Substitutions in a minibinder against a Bacteroidetes BMC domain protein

The binder covered one face of a target helix, the neighboring strand and the loop after it, a largely hydrophobic patch bordered by charged side chains. The target was a BMC domain-containing protein from Bacteroidetes bacterium HGW-Bacteroidetes-9, and the 94-residue binder met it with two helices. All structures and binding effects here were computed, and none was measured experimentally.

Target sequence: MAVVESFSVVASIEAADIAAKTANVLINEIRLAVGMGGKSYIKMIGNIHEVEAAVKAAVMVIGDKGLLCKEVIIPSPHPEIKPYFIY

Starting binder: SRHMRLLAKVYQEIEKAEGAVIKIIKAVKEKDDGKLFQALLNFFDAADNLMKTGDKKYFKKIKKAYAELKKRAPEHTKHLKGLVNALEDLFINN

Predicted structure:
């Protein structure tokens, strides 16, 4: 699973498109902060190598525009839809 | 207040639109339809600018982009119509 976060609504939509076209991943959530100064993000799922490729492409496109906030890749062999930490 | 109710409706419609965006992105890939994708970008760029500025020129751009989205992916644009209507109520009809 991965999350890619940006400062722009349009950038997050572009990131979702590039991710879906670059690798065999499913975009399973998008959050759009329309008209707000807040952060927009996408979530994707797939096998770890597909997710890594998709994130690299999305980060490159968003980062070149100076709009990347954060990216996180969570290698999870189990189906977990929430951020999951070992505590 | 009426303004707060209209604004809350806009954010409610944005949340519904998030699901439509996922479906439209999938359709763009499946159809290899770059014009569908451009219309999606134009719609949200204009919506973002309308919300930030209040400038009615952006509502004209929203309607133009919505028409193209409806033409190319009518099965996925119904929740975007709700957002168009909510933005019209907030910025145009008041």
């Amino acid at each position: 699973m991965a999350v890619v976060e940006s400062f722009s609504v349009v950038a997050s939509i572009e990131a979702a498109d590039i991710a879906a076209k670059t690798a065999n991943v499913l975009i399973n959530e998008i959050r759009l902060a329309v008209g707000m100064g807040g952060k927009s993000y996408i979530k994707m799922i797939g096998n770890i190598h597909e997710v890594e490729a998709a994130v690299k492409a999305a980060v490159m496109v968003i980062g070149d525009k100076g709009l990347l906030c954060k990216e996180v890749i969570i290698p999870s062999p189990h189906p977990e839809i929430k951020p999951y930490f070992i505590y | 207040s009426r303004h707060m109710r209209l604004l809350a409706k806009v954010y409610q419609e944005i949340e519904k639109a998030e699901g439509a965006v996922i479906k439209i992105i999938k359709a763009v890939k499946e159809k290899d339809d770059g014009k569908l994708f451009q219309a999606l970008l134009n719609f949200f760029d204009a919506a973002d600018n309308l919300m930030k500025t209040g400038d009615k020129k952006y509502f004209k751009k929203i309607k133009k982009a919505y028409a193209e989205l409806k033409k190319r992916a009518p099965e996925h644009t119904k929740h975007l119509k709700g957002l168009v209507n909510a933005l019209e109520d907030l910025f145009i009809n008041n």

Each mutant was built on, and compared with, the best design so far, called the parent. All substitutions were in the binder.

1. I22N/K29M/A47M/M51N was computed to be strongly unfavorable. In the parent, I22 lay against target E29 and I30, K29 hydrogen-bonded to the backbone of target A20, M51 covered target G35, and A47 only grazed target V34. The mutant could not be placed reliably. Trading two nonpolar side chains for asparagine may have hurt, but no single cause was isolated.

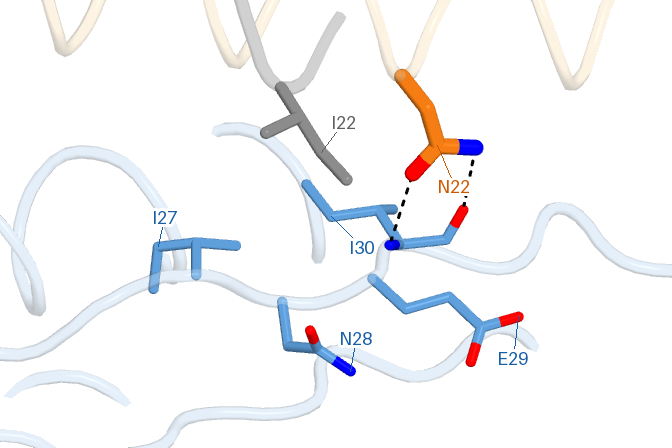
I22N beside target I27, N28, E29 and I30, with the old side chain gray, the new one orange and target residues blue. Dashes in these pictures mark polar contacts in a single prediction; the text goes by what most predictions agree on, which may be fewer bonds.

2. With E18H/V28K/F44W/M51F, predicted binding was weaker. H18 hydrogen-bonded to the target strand's backbone but lacked the salt bridge from E18 to target R31, which binder E15 picked up. K28 paired with target D17, at the price of approaching the like-charged target K21. W44 kept the phenylalanine's contacts and F51 added target V34, while binder I25 and K52 lost touch with target A16 and G35, respectively.

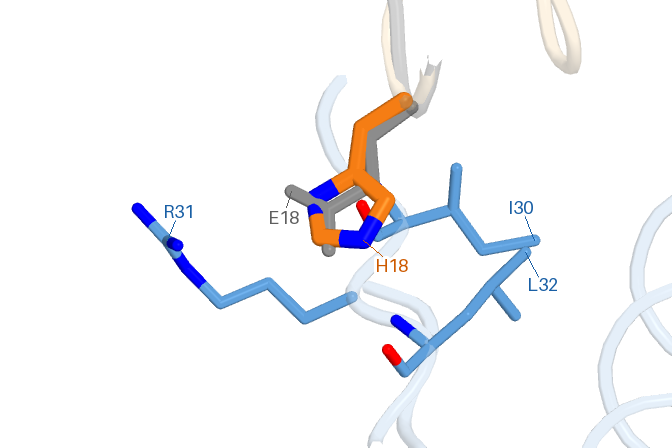
E18H with target I30, R31 and L32.

3. I14Q/K29P/L41M/F44N gave much weaker predicted binding and no dependable model of the complex. I14 had rested on target V34, L41 on target I13 and E14, and F44 among target V9, I13, L32 and V34. Amides are poor partners for such a greasy surface, and proline can disrupt a helix, so several substitutions could have contributed.

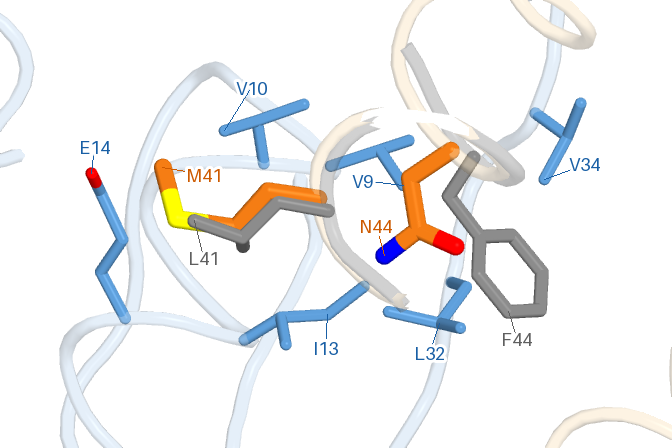
F44N and L41M, overlaid on the parent's pose, near target V9, V10, I13, E14, L32 and V34.

4. F37Y left predicted binding essentially unchanged. The phenylalanine in helix 2 had touched target E14 and D17, whereas tyrosine touched only D17. Its hydroxyl brought no evident benefit beside these acidic residues, and F37 stayed.

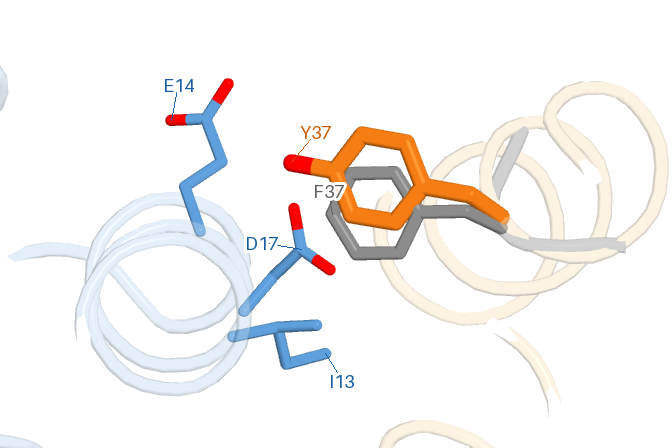
F37Y near target I13, E14 and D17.

5. Y11W was computed to be neutral. Tryptophan kept the contact with target M36 and also reached target V34. The loop apparently had room for a larger ring from helix 1 without rewarding it, so Y11 was retained.

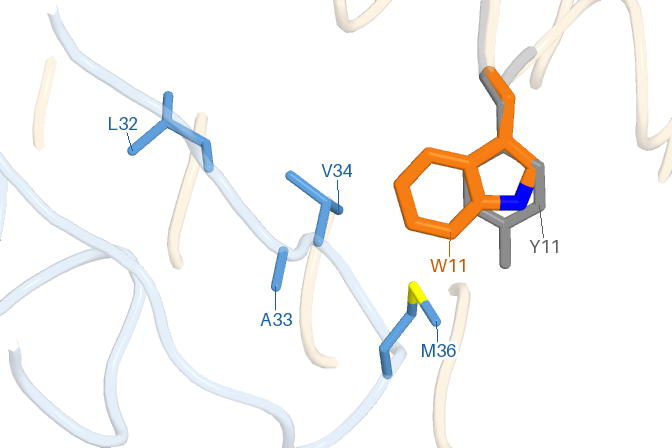
Y11W beside target L32, A33, V34 and M36.

6. F37L was computed to be favorable and became the parent. Like tyrosine, leucine kept target D17 and let go of target E14, so the contacts alone did not explain the gain. A smaller aliphatic side chain may have fitted against the target helix more comfortably than either ring.

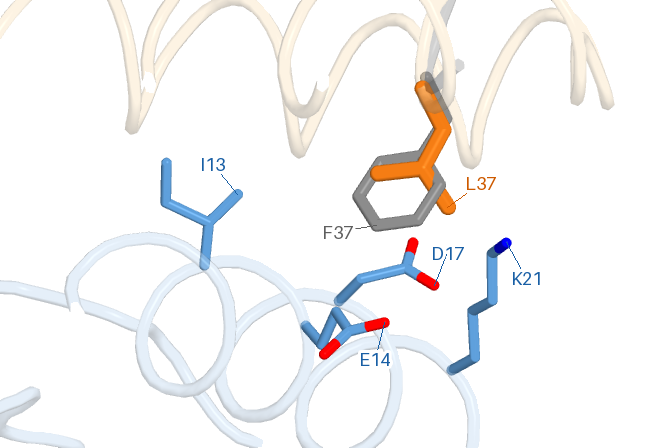
F37L with target I13, E14, D17 and K21.

7. Predicted binding was weaker for E18L. Leucine still lay against target I30, R31 and L32, but could form neither the salt bridge to R31 nor the hydrogen bond to the L32 backbone. Binder E15 took over that hydrogen bond, I14 shifted from target V34 to L32, and binder F44 and D45 lost target L32 and V10, respectively. Filling the space evidently could not replace the carboxylate.

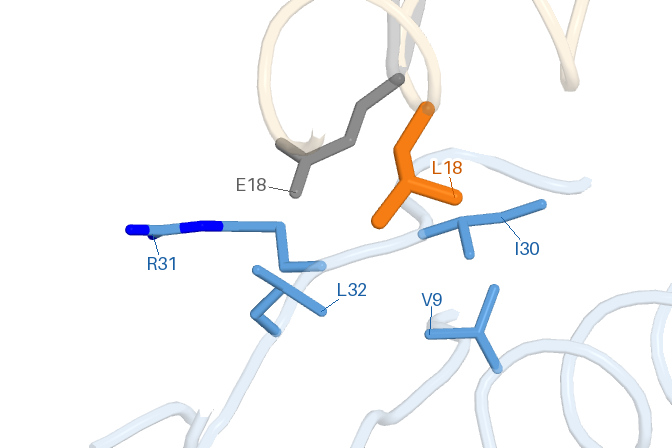
E18L near target V9, I30, R31 and L32.

8. F44W on its own made no appreciable difference to predicted binding. Tryptophan met the same target residues as phenylalanine: V9, I13, L32 and V34. This hydrophobic cluster seemed to accept either aromatic, and the parent was kept.

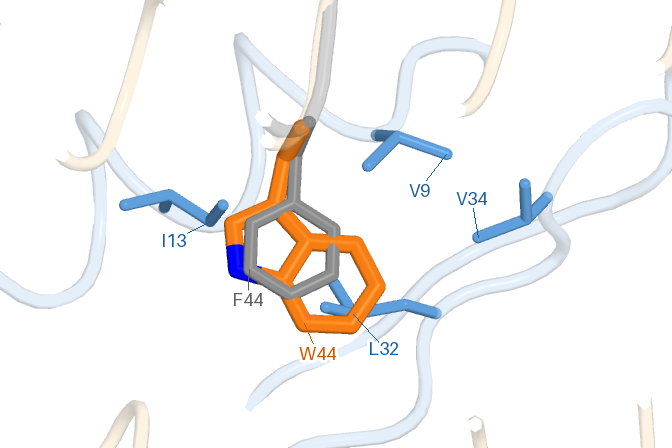
F44W among target V9, I13, L32 and V34.

9. For A27F, the computed effect was negligible. Neither side chain made lasting contact with the target. Binder V21 gained a contact with target I13, but that was not enough to displace the parent.

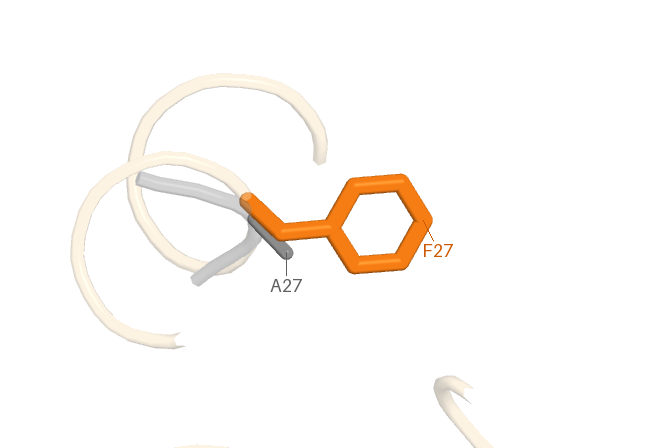
A27F, with no target residue close enough to draw.

10. N42D also left predicted binding about where it was. This helix 2 position stayed clear of the target, so the new negative charge had no partner there. N42 remained.

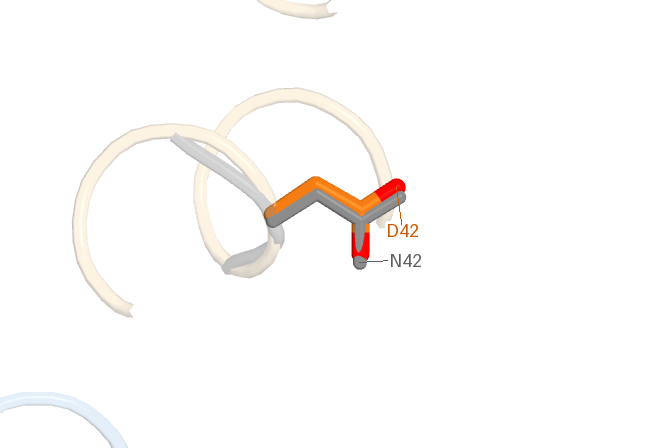
The site of N42D, with no target residue within drawing range.

11. V21Y was computed to be highly unfavorable. The valine had nestled against target I30, and with tyrosine no credible bound arrangement emerged. The likely reason was crowding, with a large ring holding helix 1 off the target strand.

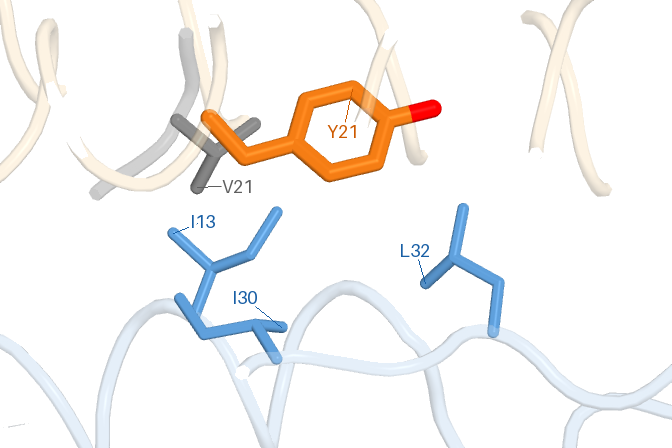
V21Y with target I13, I30 and L32.

12. Predicted binding was far weaker with E18Y/V21L/I25W/V28Y, and the binder's placement was uncertain. The substitutions removed the salt bridge from E18 to target R31 and enlarged the side chains facing target I30 (binder 21), A16 (binder 25), and D17 and K21 (binder 28). So much bulk along one helix face may have prevented a close approach, though the effects could not be separated.

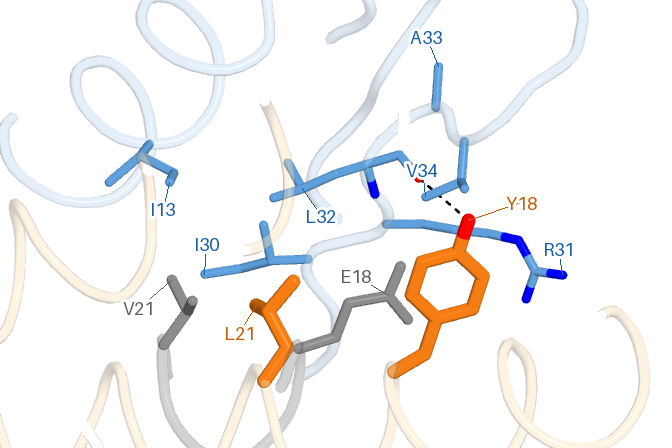
E18Y and V21L near target I13, I30, R31, L32, A33 and V34.

13. E15R/A20S/K26L/F44W gave stronger predicted binding and became the parent. Where E15 had made no stable contact, R15 hydrogen-bonded to the backbone of target L32 and lay along target R31 despite their like charges. Binder E18, which might have offset that repulsion, kept its polar bonds but no longer packed against L32. Binder S20 and L26 made no persistent target contact, and W44 held target I13, L32 and V34 but not V9. Since F44W alone had been neutral, R15 was a plausible contributor, but it was never tested separately.

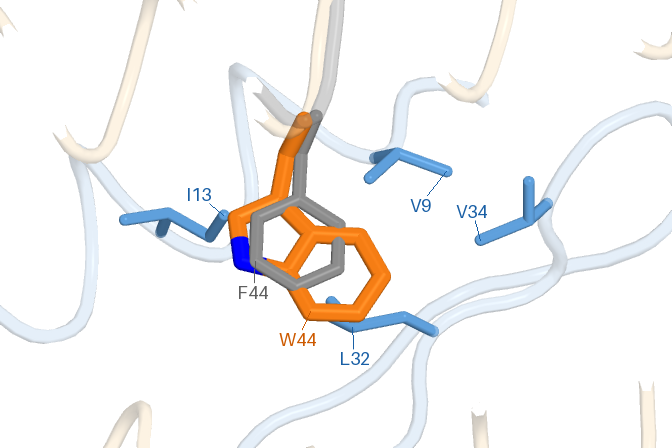
F44W beside target V9, I13, L32 and V34.

14. I22N/L41Q/W44N/D48N was computed to be very unfavorable, yielding no trustworthy complex. Amides replaced the hydrophobic side chains at target I30 (binder 22), I13 (binder 41) and the I13, L32 and V34 cluster (binder 44). D48 had touched target V9 and hydrogen-bonded to the backbone of target G35. Stripping away so much nonpolar surface was the likeliest explanation.

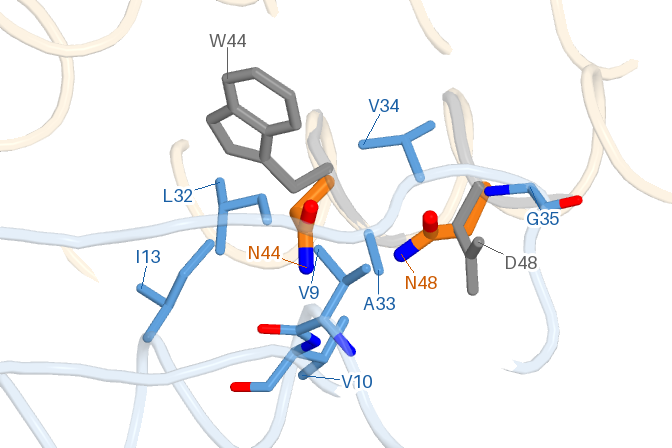
W44N and D48N, superimposed on the parent's pose, with target V9, V10, I13, L32, A33, V34 and G35.

15. For E18R/V21T/L37V/L40F, predicted binding was much weaker, with no well-defined binding mode. R18 replaced the partner of target R31 with another positive charge, close to binder R15. T21 put a hydroxyl where valine had met target I13 and I30, V37 shortened the side chain at target D17, and F40 enlarged the one at target I13. Repulsion was one plausible cause among several.

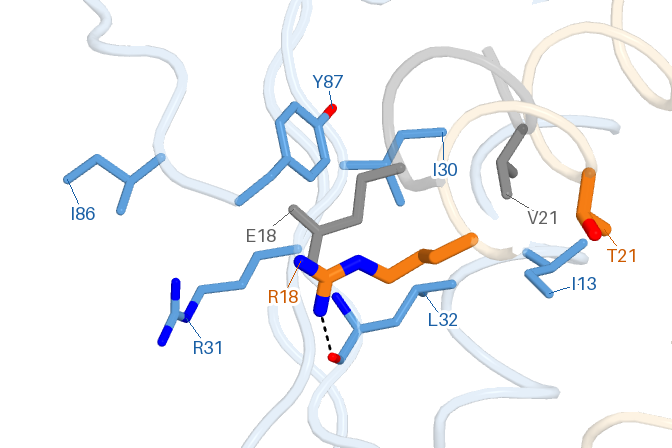
E18R and V21T with target I13, I30, R31, L32, I86 and Y87.

16. I25A was computed to be severely unfavorable. The isoleucine had reached target A16, and with alanine the complex could no longer be modelled with confidence. Because A16 offers only a methyl group, the binder probably had to supply the volume that filled this spot.

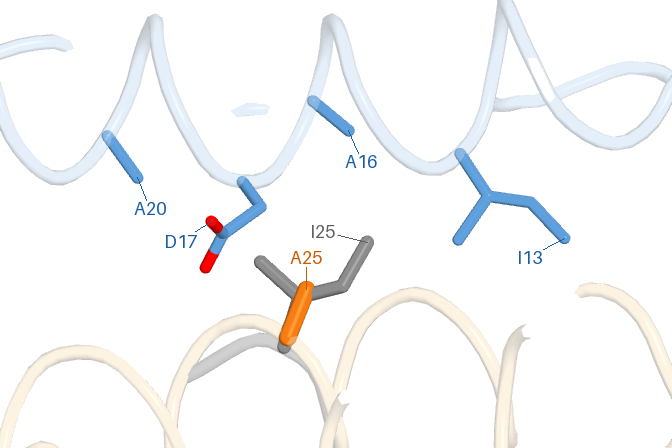
I25A near target I13, A16, D17 and A20.

The best design overall was mutant 13, carrying E15R/A20S/K26L/F37L/F44W relative to the start. Its predicted binding was much stronger than the starting binder's, and its interface was modelled with confidence.

Final binder: SRHMRLLAKVYQEIRKAEGSVIKIILAVKEKDDGKLLQALLNFWDAADNLMKTGDKKYFKKIKKAYAELKKRAPEHTKHLKGLVNALEDLFINN

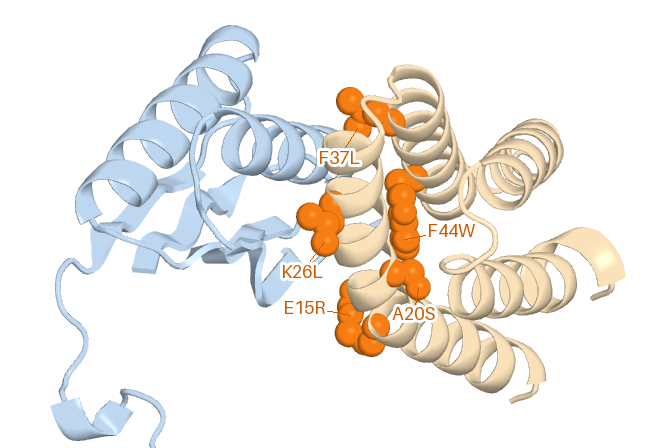
The whole final complex, with the target pale blue, the binder pale orange and side chains that differ from the start as orange spheres.

The predictions favored a closely fitted hydrophobic center with specific polar bonds at its edge. Single substitutions gave the clearest guidance: valine over tyrosine at binder 21 against target I30, isoleucine over alanine at 25 against target A16, glutamate over leucine at 18 to engage target R31 and the L32 backbone, and leucine over either aromatic tried at 37 beside target D17.

Binder 44 took phenylalanine or tryptophan against target I13, L32 and V34, and binder 11 took tyrosine or tryptophan at target M36. Evidence from combinations, which was less certain, supported keeping binder I14, I22, L40 and L41 hydrophobic and including R15 by the target's L32 backbone. The predictions argued against bulk at 21, truncation at 25, loss of the acid at 18, and several polar replacements across the hydrophobic face, while changes at the noncontacting positions 27 and 42 offered nothing.